The target is the chromosome segregation protein ParM.

Target sequence: MNKKNRLSKNQKDALFILALLESKNKTNPVAVTKVRSMVESTRAGVLDPSNFRKGIHMLASRGLIEVGRYKDLSLAMKLTSLGRHDAAKIYRERTGEQLDIKNTEDEQITIFDNKEGLHHDI

Starting nanobody, numbered sequentially along the chain: EVQLVESGGGLVQPGGSLRLSCAASGYTSSISFVGWYRQAPGKGREFVAAIARGGRTDYADSVKGRFTISRDNSKNTVYLQMNSLRAEDTAVYYCAATGEDNIFTYYWGQGTQVTVSS

Structure prediction before any mutation:
């Protein structure tokens, strides 16, 4: 359905920030508040925290990110393998560079398989 | 090592109330928070409410003021009191917990159906 593929501007910006951080080897969980702050700095504006969190939960419900919580219940997030695909596309569109996507789980199966893996697209 | 069992779902009319329970067993000392999530047909799983070991709570905006999460540590049980139920609250409700060692590794219950229909 068309709604499942549509990403809001905030959601695209969040995926871009996560890809940017991974390109700099910052692949550990990232606080949602930090990502929102980074999005705000690129826009020279302020985002509503509730609306931003809603978009993050929707990304999680679509399987594009995982959401966790620190002990104080503050939100943390990271890309899934599926989400890295979308994020890499956005990253390339905005920077002109390919994101070097690394899964912490091995993709050894693709070495033994003549079929294209999910991450062969740039 | 941690098992979660939900109960309390059912059929209720709009404006009605239900109280869901999530009983935890096994190695429960490792749990840092328990949350409720729901999944409506054809939709992804969405966050509803969470309660941390220290008692701090969080709620989705769509349920604030209507749902209350609470905990009875003596019973290793977390409750979701759902008031003023609406048709859009119809979903399978899942209890979930995560431990201190990996905040992305969730233990899930099997879910309990909540249906709000006239």
């Amino acid at each position: 359905m068309n709604k499942k593929n549509r990403l809001s501007k905030n959601q695209k910006d969040a995926l871009f920030i996560l890809a940017l951080l991974e390109s700099k080897n910052k692949t550990n969980p990232v606080a949602v508040t930090k990502v929102r702050s980074m999005v705000e700095s690129t826009r020279a504006g302020v985002l509503d925290p509730s609306n931003f969190r809603k978009g993050i939960h929707m990304l999680a419900s679509r399987g594009l990110i995982e959401v966790g919580r620190y002990k104080d219940l503050s939100l943390a997030m990271k890309l899934t393998s599926l989400g890295r695909h979308d994020a890499a596309k956005i990253y390339r569109e905005r920077t002109g560079e390919q994101l070097d996507i690394k899964n912490t789980e091995d993709e050894q199966i693709t070495i033994f398989d003549n079929k294209e893996g999910l991450h062969h697209d740039i | 090592e941690v098992q979660l069992v939900e109960s309390g779902g059912g059929l209720v009319q709009p404006g009605g109330s239900l109280r869901l329970s999530c009983a935890a067993s096994g190695y429960t000392s490792s749990i840092s928070f328990v949350g409720w999530y729901r999944q409506a047909p054809g939709k992804g799983r969405e966050f509803v409410a969470a309660i941390a070991r220290g008692g701090r709570t969080d709620y989705a905006d769509s349920v604030k003021g209507r749902f209350t999460i609470s905990r009875d540590n003596s019973k290793n049980t977390v409750y979701l009191q759902m008031n003023s139920l609406r048709a859009e609250d119809t979903a399978v409700y899942y209890c979930a917990a995560t431990g201190e060692d990996n905040i992305f590794t969730y233990y899930w219950g099997q879910g309990t159906q909540v249906t709000v229909s006239s």

All structures and changes in binding described here are predicted, and none is measured.

Round 1 makes the change A50E in the binder's CDR2. The starting design has no reliable placement on the target, so A50 has no contacts to assign. The variant ranks worse. Its placement is also uncertain, which leaves the result without a structural explanation, and the starting sequence remains the working design.

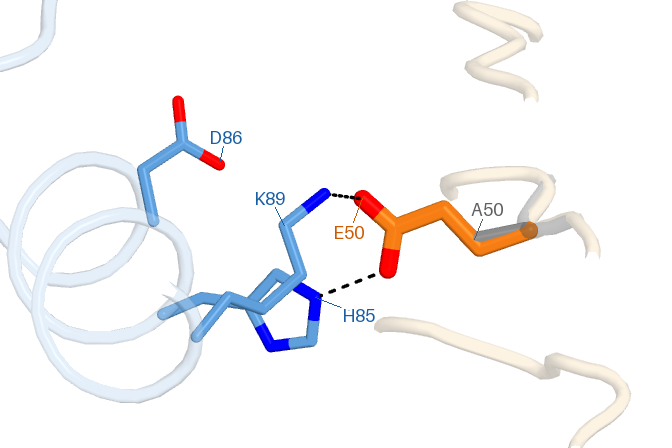
A50E near target H85, D86 and K89, with the old binder laid onto the new pose (old side chain gray, new one orange, target residues blue). Each close-up shows one of several predicted models, with close polar atoms joined by dashes; some don't hold up in repeat predictions, and the text doesn't count them.

Round 2 tries T105P in CDR3, where the contacts of the threonine are likewise undefined. It ranks far better and becomes the working design. The binder now has a defined pose, in which P105 only grazes target V67. So light a contact is unlikely to account for the gain. More plausibly, proline restricts the backbone and holds CDR3 in a shape that suits the target.

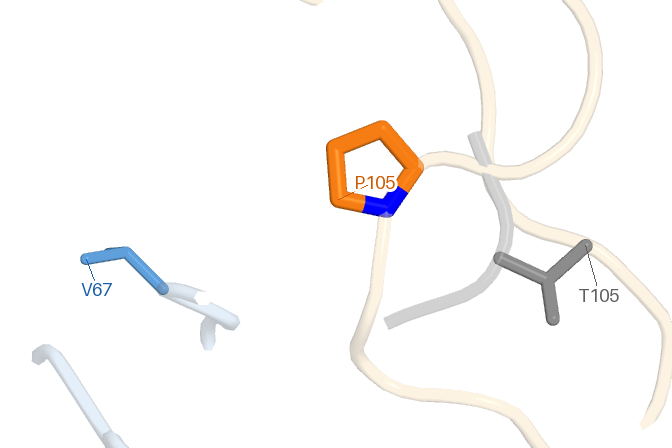
T105P with target V67.

In round 3, D58T replaces a CDR2 aspartate that lies against target R69 and forms a salt bridge with it. The result ranks far worse, and the binder can no longer be placed reliably. Threonine is polar but has no charge to pair with arginine, which suggests that the salt bridge helps to anchor the complex.

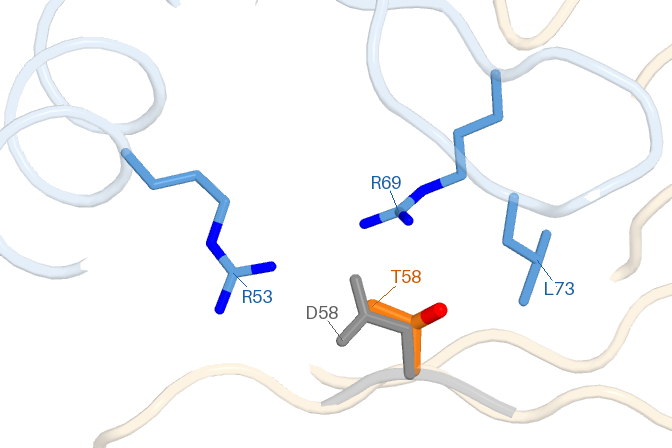
D58T with target R53, R69 and L73, the variant laid onto the earlier pose.

Round 4 combines G54S+R56K in CDR2. G54 has no consistent contact, while R56 rests on target D72 and hydrogen-bonds to its backbone. The pair ranks better and is carried forward. S54 also makes no lasting contact, and K56 keeps the hydrogen bond while leaning on target L73. The lysine's carbon chain may suit that leucine, or serine may steady the loop, but neither change can be credited alone.

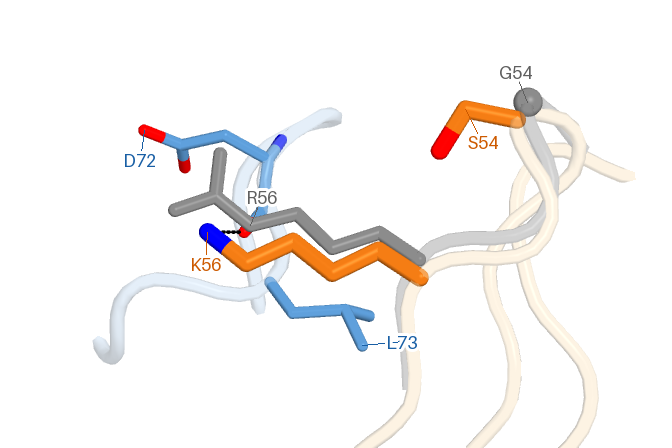
G54S+R56K with target D72 and L73.

Round 5 introduces F104Y in CDR3. The phenylalanine lies across the target strand at E66, V67 and G68, and also reaches P29 and K78. This design ranks far worse. Y104 keeps the E66 to G68 stretch but loses P29 and K78. Binder F47, A50 and K56 also part from target H57, R69 and L73, respectively, although binder D58 gains contact with L73. The site probably has little room for an added hydroxyl, or no partner for it.

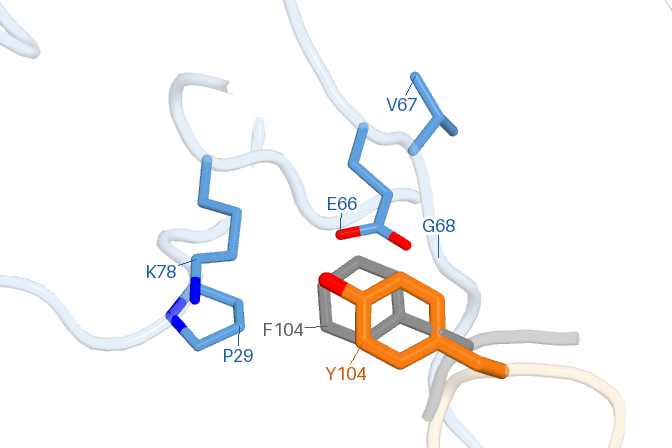
F104Y with target P29, E66, V67, G68 and K78.

Round 6 tests Y59V, at a CDR2 tyrosine with no persistent target contact. The ranking is about the same, and the change is not kept. Valine makes no regular contact either, and binder K56 loses its contact with target L73 at no evident cost.

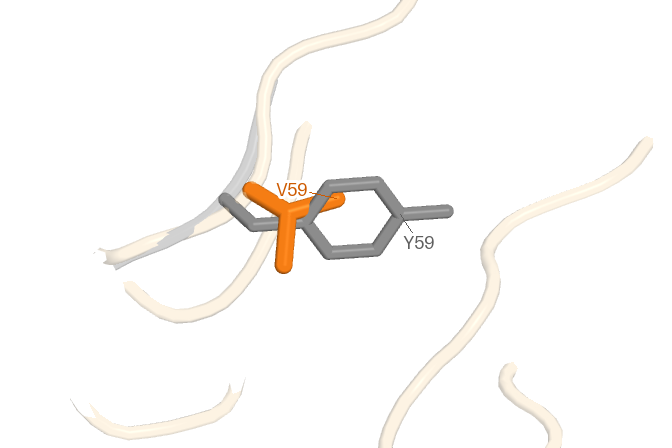
Y59V, with no target residue close enough to draw.

Round 7 replaces the same uninvolved tyrosine through Y59K. It ranks roughly level with the working design, which retains Y59. Lysine also finds no stable partner on the target. Aromatic, branched and charged side chains all fare alike here, presumably because the position lies outside the contact surface.

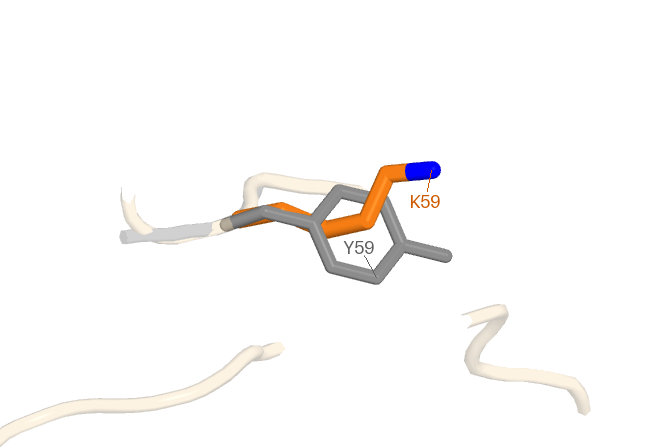
Y59K, with no target residue in drawing range.

In round 8, F33E alters a CDR1 phenylalanine that sits against target R69 and L73. The variant ranks far worse. E33 holds no contact, the pose moves, and binder I103 comes away from target G68. Glutamate could in principle pair with R69, but no such bridge appears. The position seems to need a nonpolar surface against the leucine and the arginine's carbon chain.

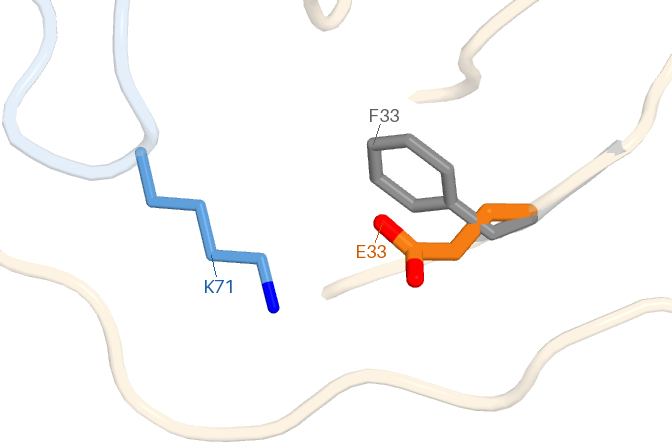
F33E with target K71, the old binder laid onto the new pose.

Round 9 makes A52N+P105T. A52 in CDR2 touches target L73, and P105 brushes target V67. Together the changes rank far worse. N52 stays on L73 and hydrogen-bonds to the backbone of target K71, binder F104 gains target M77, and T105 has no regular contact. Meanwhile target R69 loses its packing with binder A50 and D58 and its backbone hydrogen bond with I103. Given round 2, removing the proline is a likely contributor, though the asparagine's share cannot be separated.

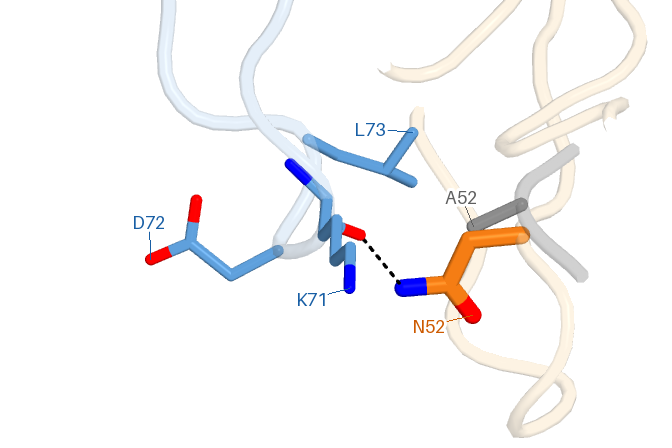
A52N with target K71, D72 and L73.

Round 10 applies I103Y in CDR3. The isoleucine fits against target P29, G68, R69 and Y70, and its backbone hydrogen-bonds to that of R69. Tyrosine ranks far worse. It preserves the hydrogen bond and the contacts with P29 and Y70, but not the packing against G68 and R69. The binder shifts, separating its A50 from target R69 and its K56 from L73. The ring may be too bulky to lie close to the strand.

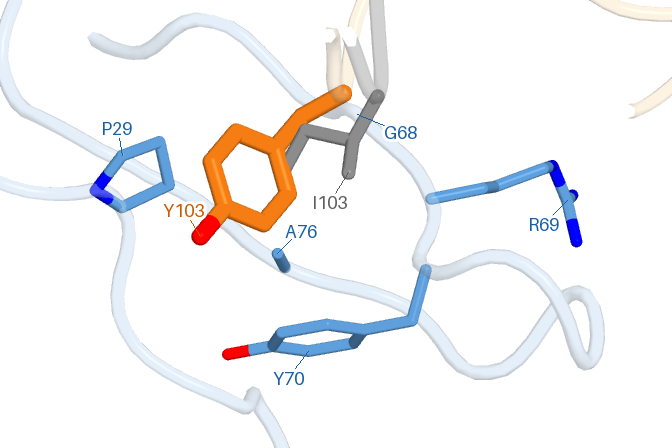
I103Y with target P29, G68, R69, Y70 and A76, the old binder laid onto the new pose.

Round 11 tries A52I, at the alanine that meets target L73. It ranks worse. I52 touches target D72 as well as L73, but binder A50 loses target R69 and binder I103 loses G68. A larger side chain here probably props the binder away from the strand, so a contact gained locally costs others elsewhere.

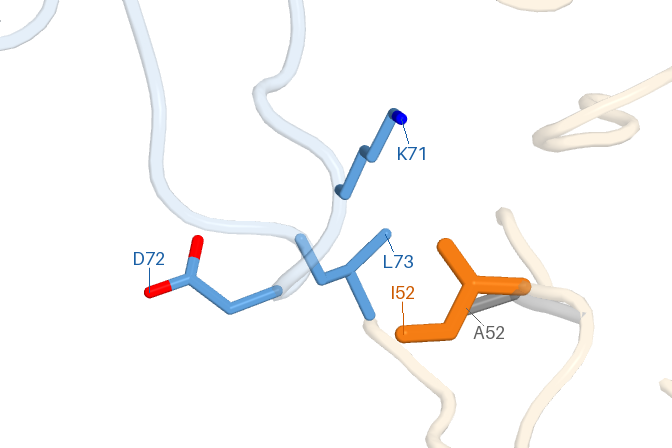
A52I with target K71, D72 and L73, the old binder laid onto the new pose.

In round 12, F33I replaces the ring that rests on target R69 and L73 only in a later step; the change here is F104V, at the ring that covers target P29, E66 to G68 and K78. The design ranks far worse. Valine only skims V67 and G68, the pose changes, and binder F47, A50 and K56 lose target H57, R69 and L73, respectively. Being nonpolar is apparently not enough without the reach to span this patch.

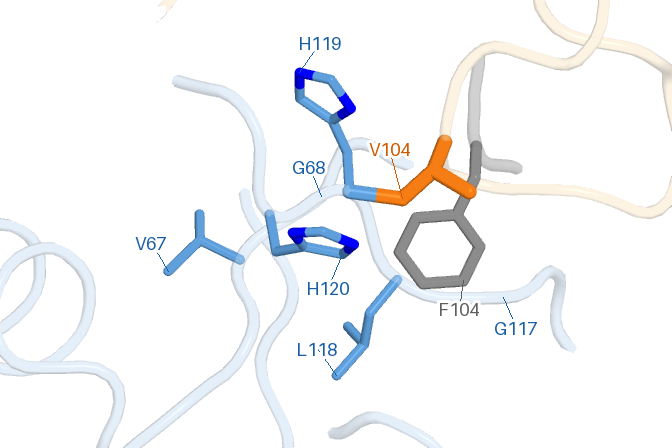
F104V with target V67, G68 and G117 to H120, the old binder laid onto the new pose.

Round 13 makes F33I, at the CDR1 ring that rests on target R69 and L73. It ranks better and joins the working design. I33 touches the same residues, so the contacts alone do not explain the gain. Taken with round 8, the result suggests that this position needs a hydrophobic side chain, which need not be aromatic.

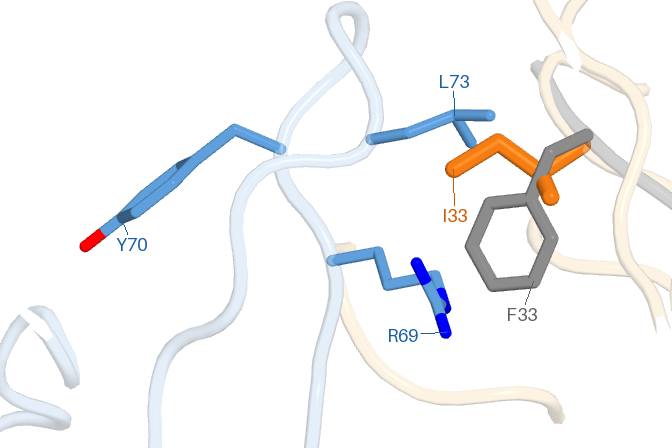
F33I with target R69, Y70 and L73, the old binder laid onto the new pose.

Round 14 tests F104T, with the phenylalanine still spanning target P29, E66 to G68 and K78. The outcome is a far worse ranking. Threonine retains only E66, the binder repositions, and its A50 leaves target R69. Like valine, threonine is short and branched, and it probably cannot replace the broad face of the ring.

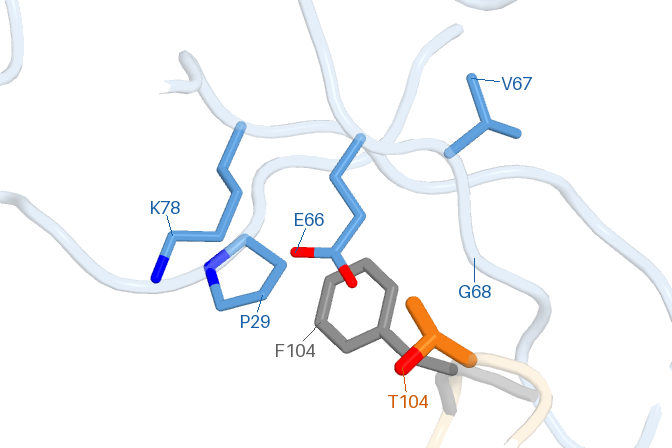
F104T with target P29, E66, V67, G68 and K78.

Round 15 applies I103Y to the design that now carries I33. I103 still contacts target P29, G68, R69 and Y70, with its backbone bonded to R69. The change again ranks far worse. This time the tyrosine keeps everything except G68. That loss is common to both tyrosine rounds, which points to a close fit over the glycine as important. Glycine has no side chain, and isoleucine may fill the space above it more snugly.

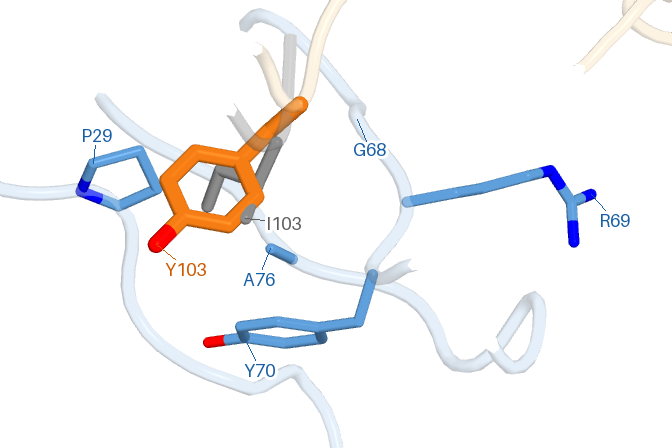
I103Y with target P29, G68, R69, Y70 and A76.

Round 16 introduces K56Q in CDR2, where the lysine at this stage simply lies against target L73. The ranking hardly moves, and K56 stays. Glutamine rests on target D72 instead, and binder A50 loses R69. A positive charge appears unnecessary here, perhaps because either long polar side chain can lie along this target loop.

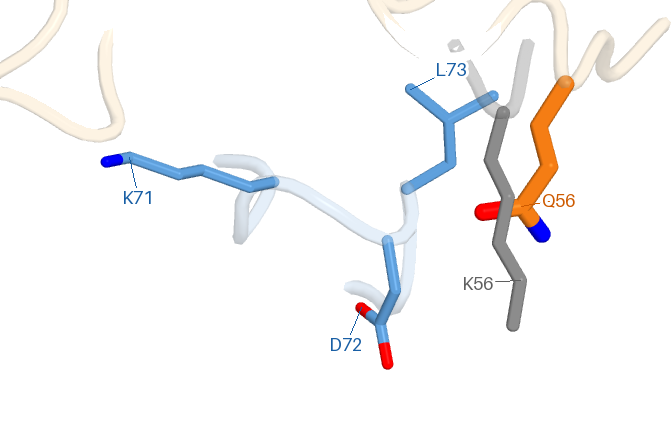
K56Q with target K71, D72 and L73.

In round 17, F104H exchanges the ring that sits over target P29, E66 to G68 and K78. Histidine ranks far worse. It makes only faint contact with E66, V67 and G68, the pose is displaced, and binder A50 separates from target R69. Its smaller, more polar ring seems unable to cover the patch, in keeping with a need for both the size and the nonpolar character of phenylalanine.

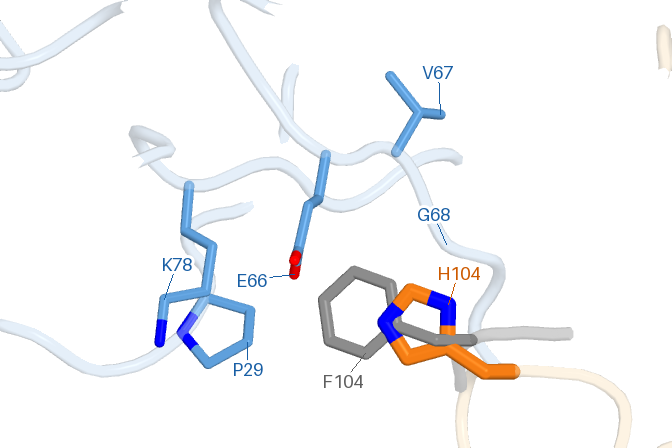
F104H with target P29, E66, V67, G68 and K78.

Round 18 makes Y106F in CDR3, at a tyrosine that just reaches target H120. The two designs rank about equally, and Y106 is retained. Phenylalanine has no sustained contact, which implies that the hydroxyl and the glancing touch on H120 contribute little.

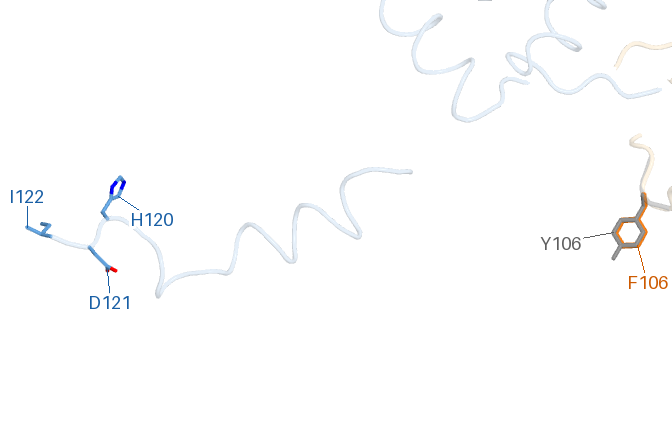
Y106F with target H120, D121 and I122.

Round 19 tries D58A, at the aspartate that adjoins target R69 and pairs with its charge. The variant ranks worse. A58 touches target L73 instead, the binder moves, and its A50 also loses R69. Both replacements for D58 remove the negative charge, which supports a role for the salt bridge, although the contacts do not show why alanine costs less than threonine.

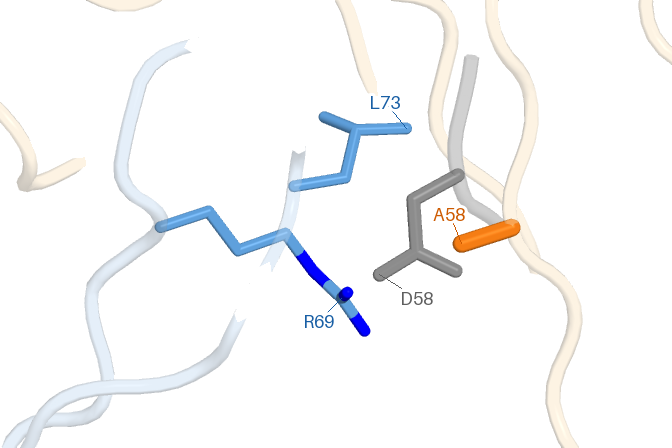
D58A with target R69 and L73.

The best design overall is the one from round 13, carrying F33I+G54S+R56K+T105P. It ranks far better than the start, and its interface is predicted with confidence.

Final sequence: EVQLVESGGGLVQPGGSLRLSCAASGYTSSISIVGWYRQAPGKGREFVAAIARSGKTDYADSVKGRFTISRDNSKNTVYLQMNSLRAEDTAVYYCAATGEDNIFPYYWGQGTQVTVSS

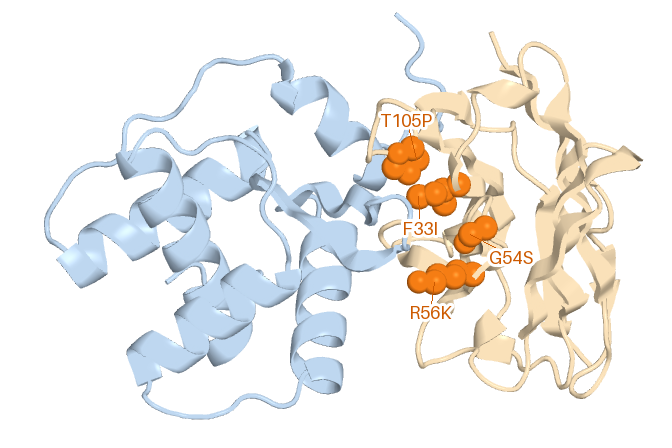
The whole final complex, with the target pale blue, the binder pale orange and the side chains that differ from the start as orange spheres.

The predictions favor a binder that fits closely along the ParM strand from E66 to Y70 and the adjoining K71 to L73. In CDR3, they favor isoleucine at 103, covering target G68 with its backbone bonded to R69, and phenylalanine at 104, reaching across the strand to target P29 and K78. Proline at 105 probably supports both by shaping the loop.

Around target R69 and L73, the preferred binder residues are a hydrophobic one at 33, with isoleucine the best tried, an aspartate at 58 for the salt bridge, and small alanines at 50 and 52. Binder F47 against target H57 and R69, E100 paired with K71, and W108 against L118 also belong to the modelled interface, though none is varied. Position 56 accepts lysine or glutamine, and 59 and 106 tolerate the changes tried.

The predictions disfavor glutamate at binder positions 33 and 50, added bulk at 52, loss of the charge at 58, tyrosine at 103, and smaller or more polar side chains at 104.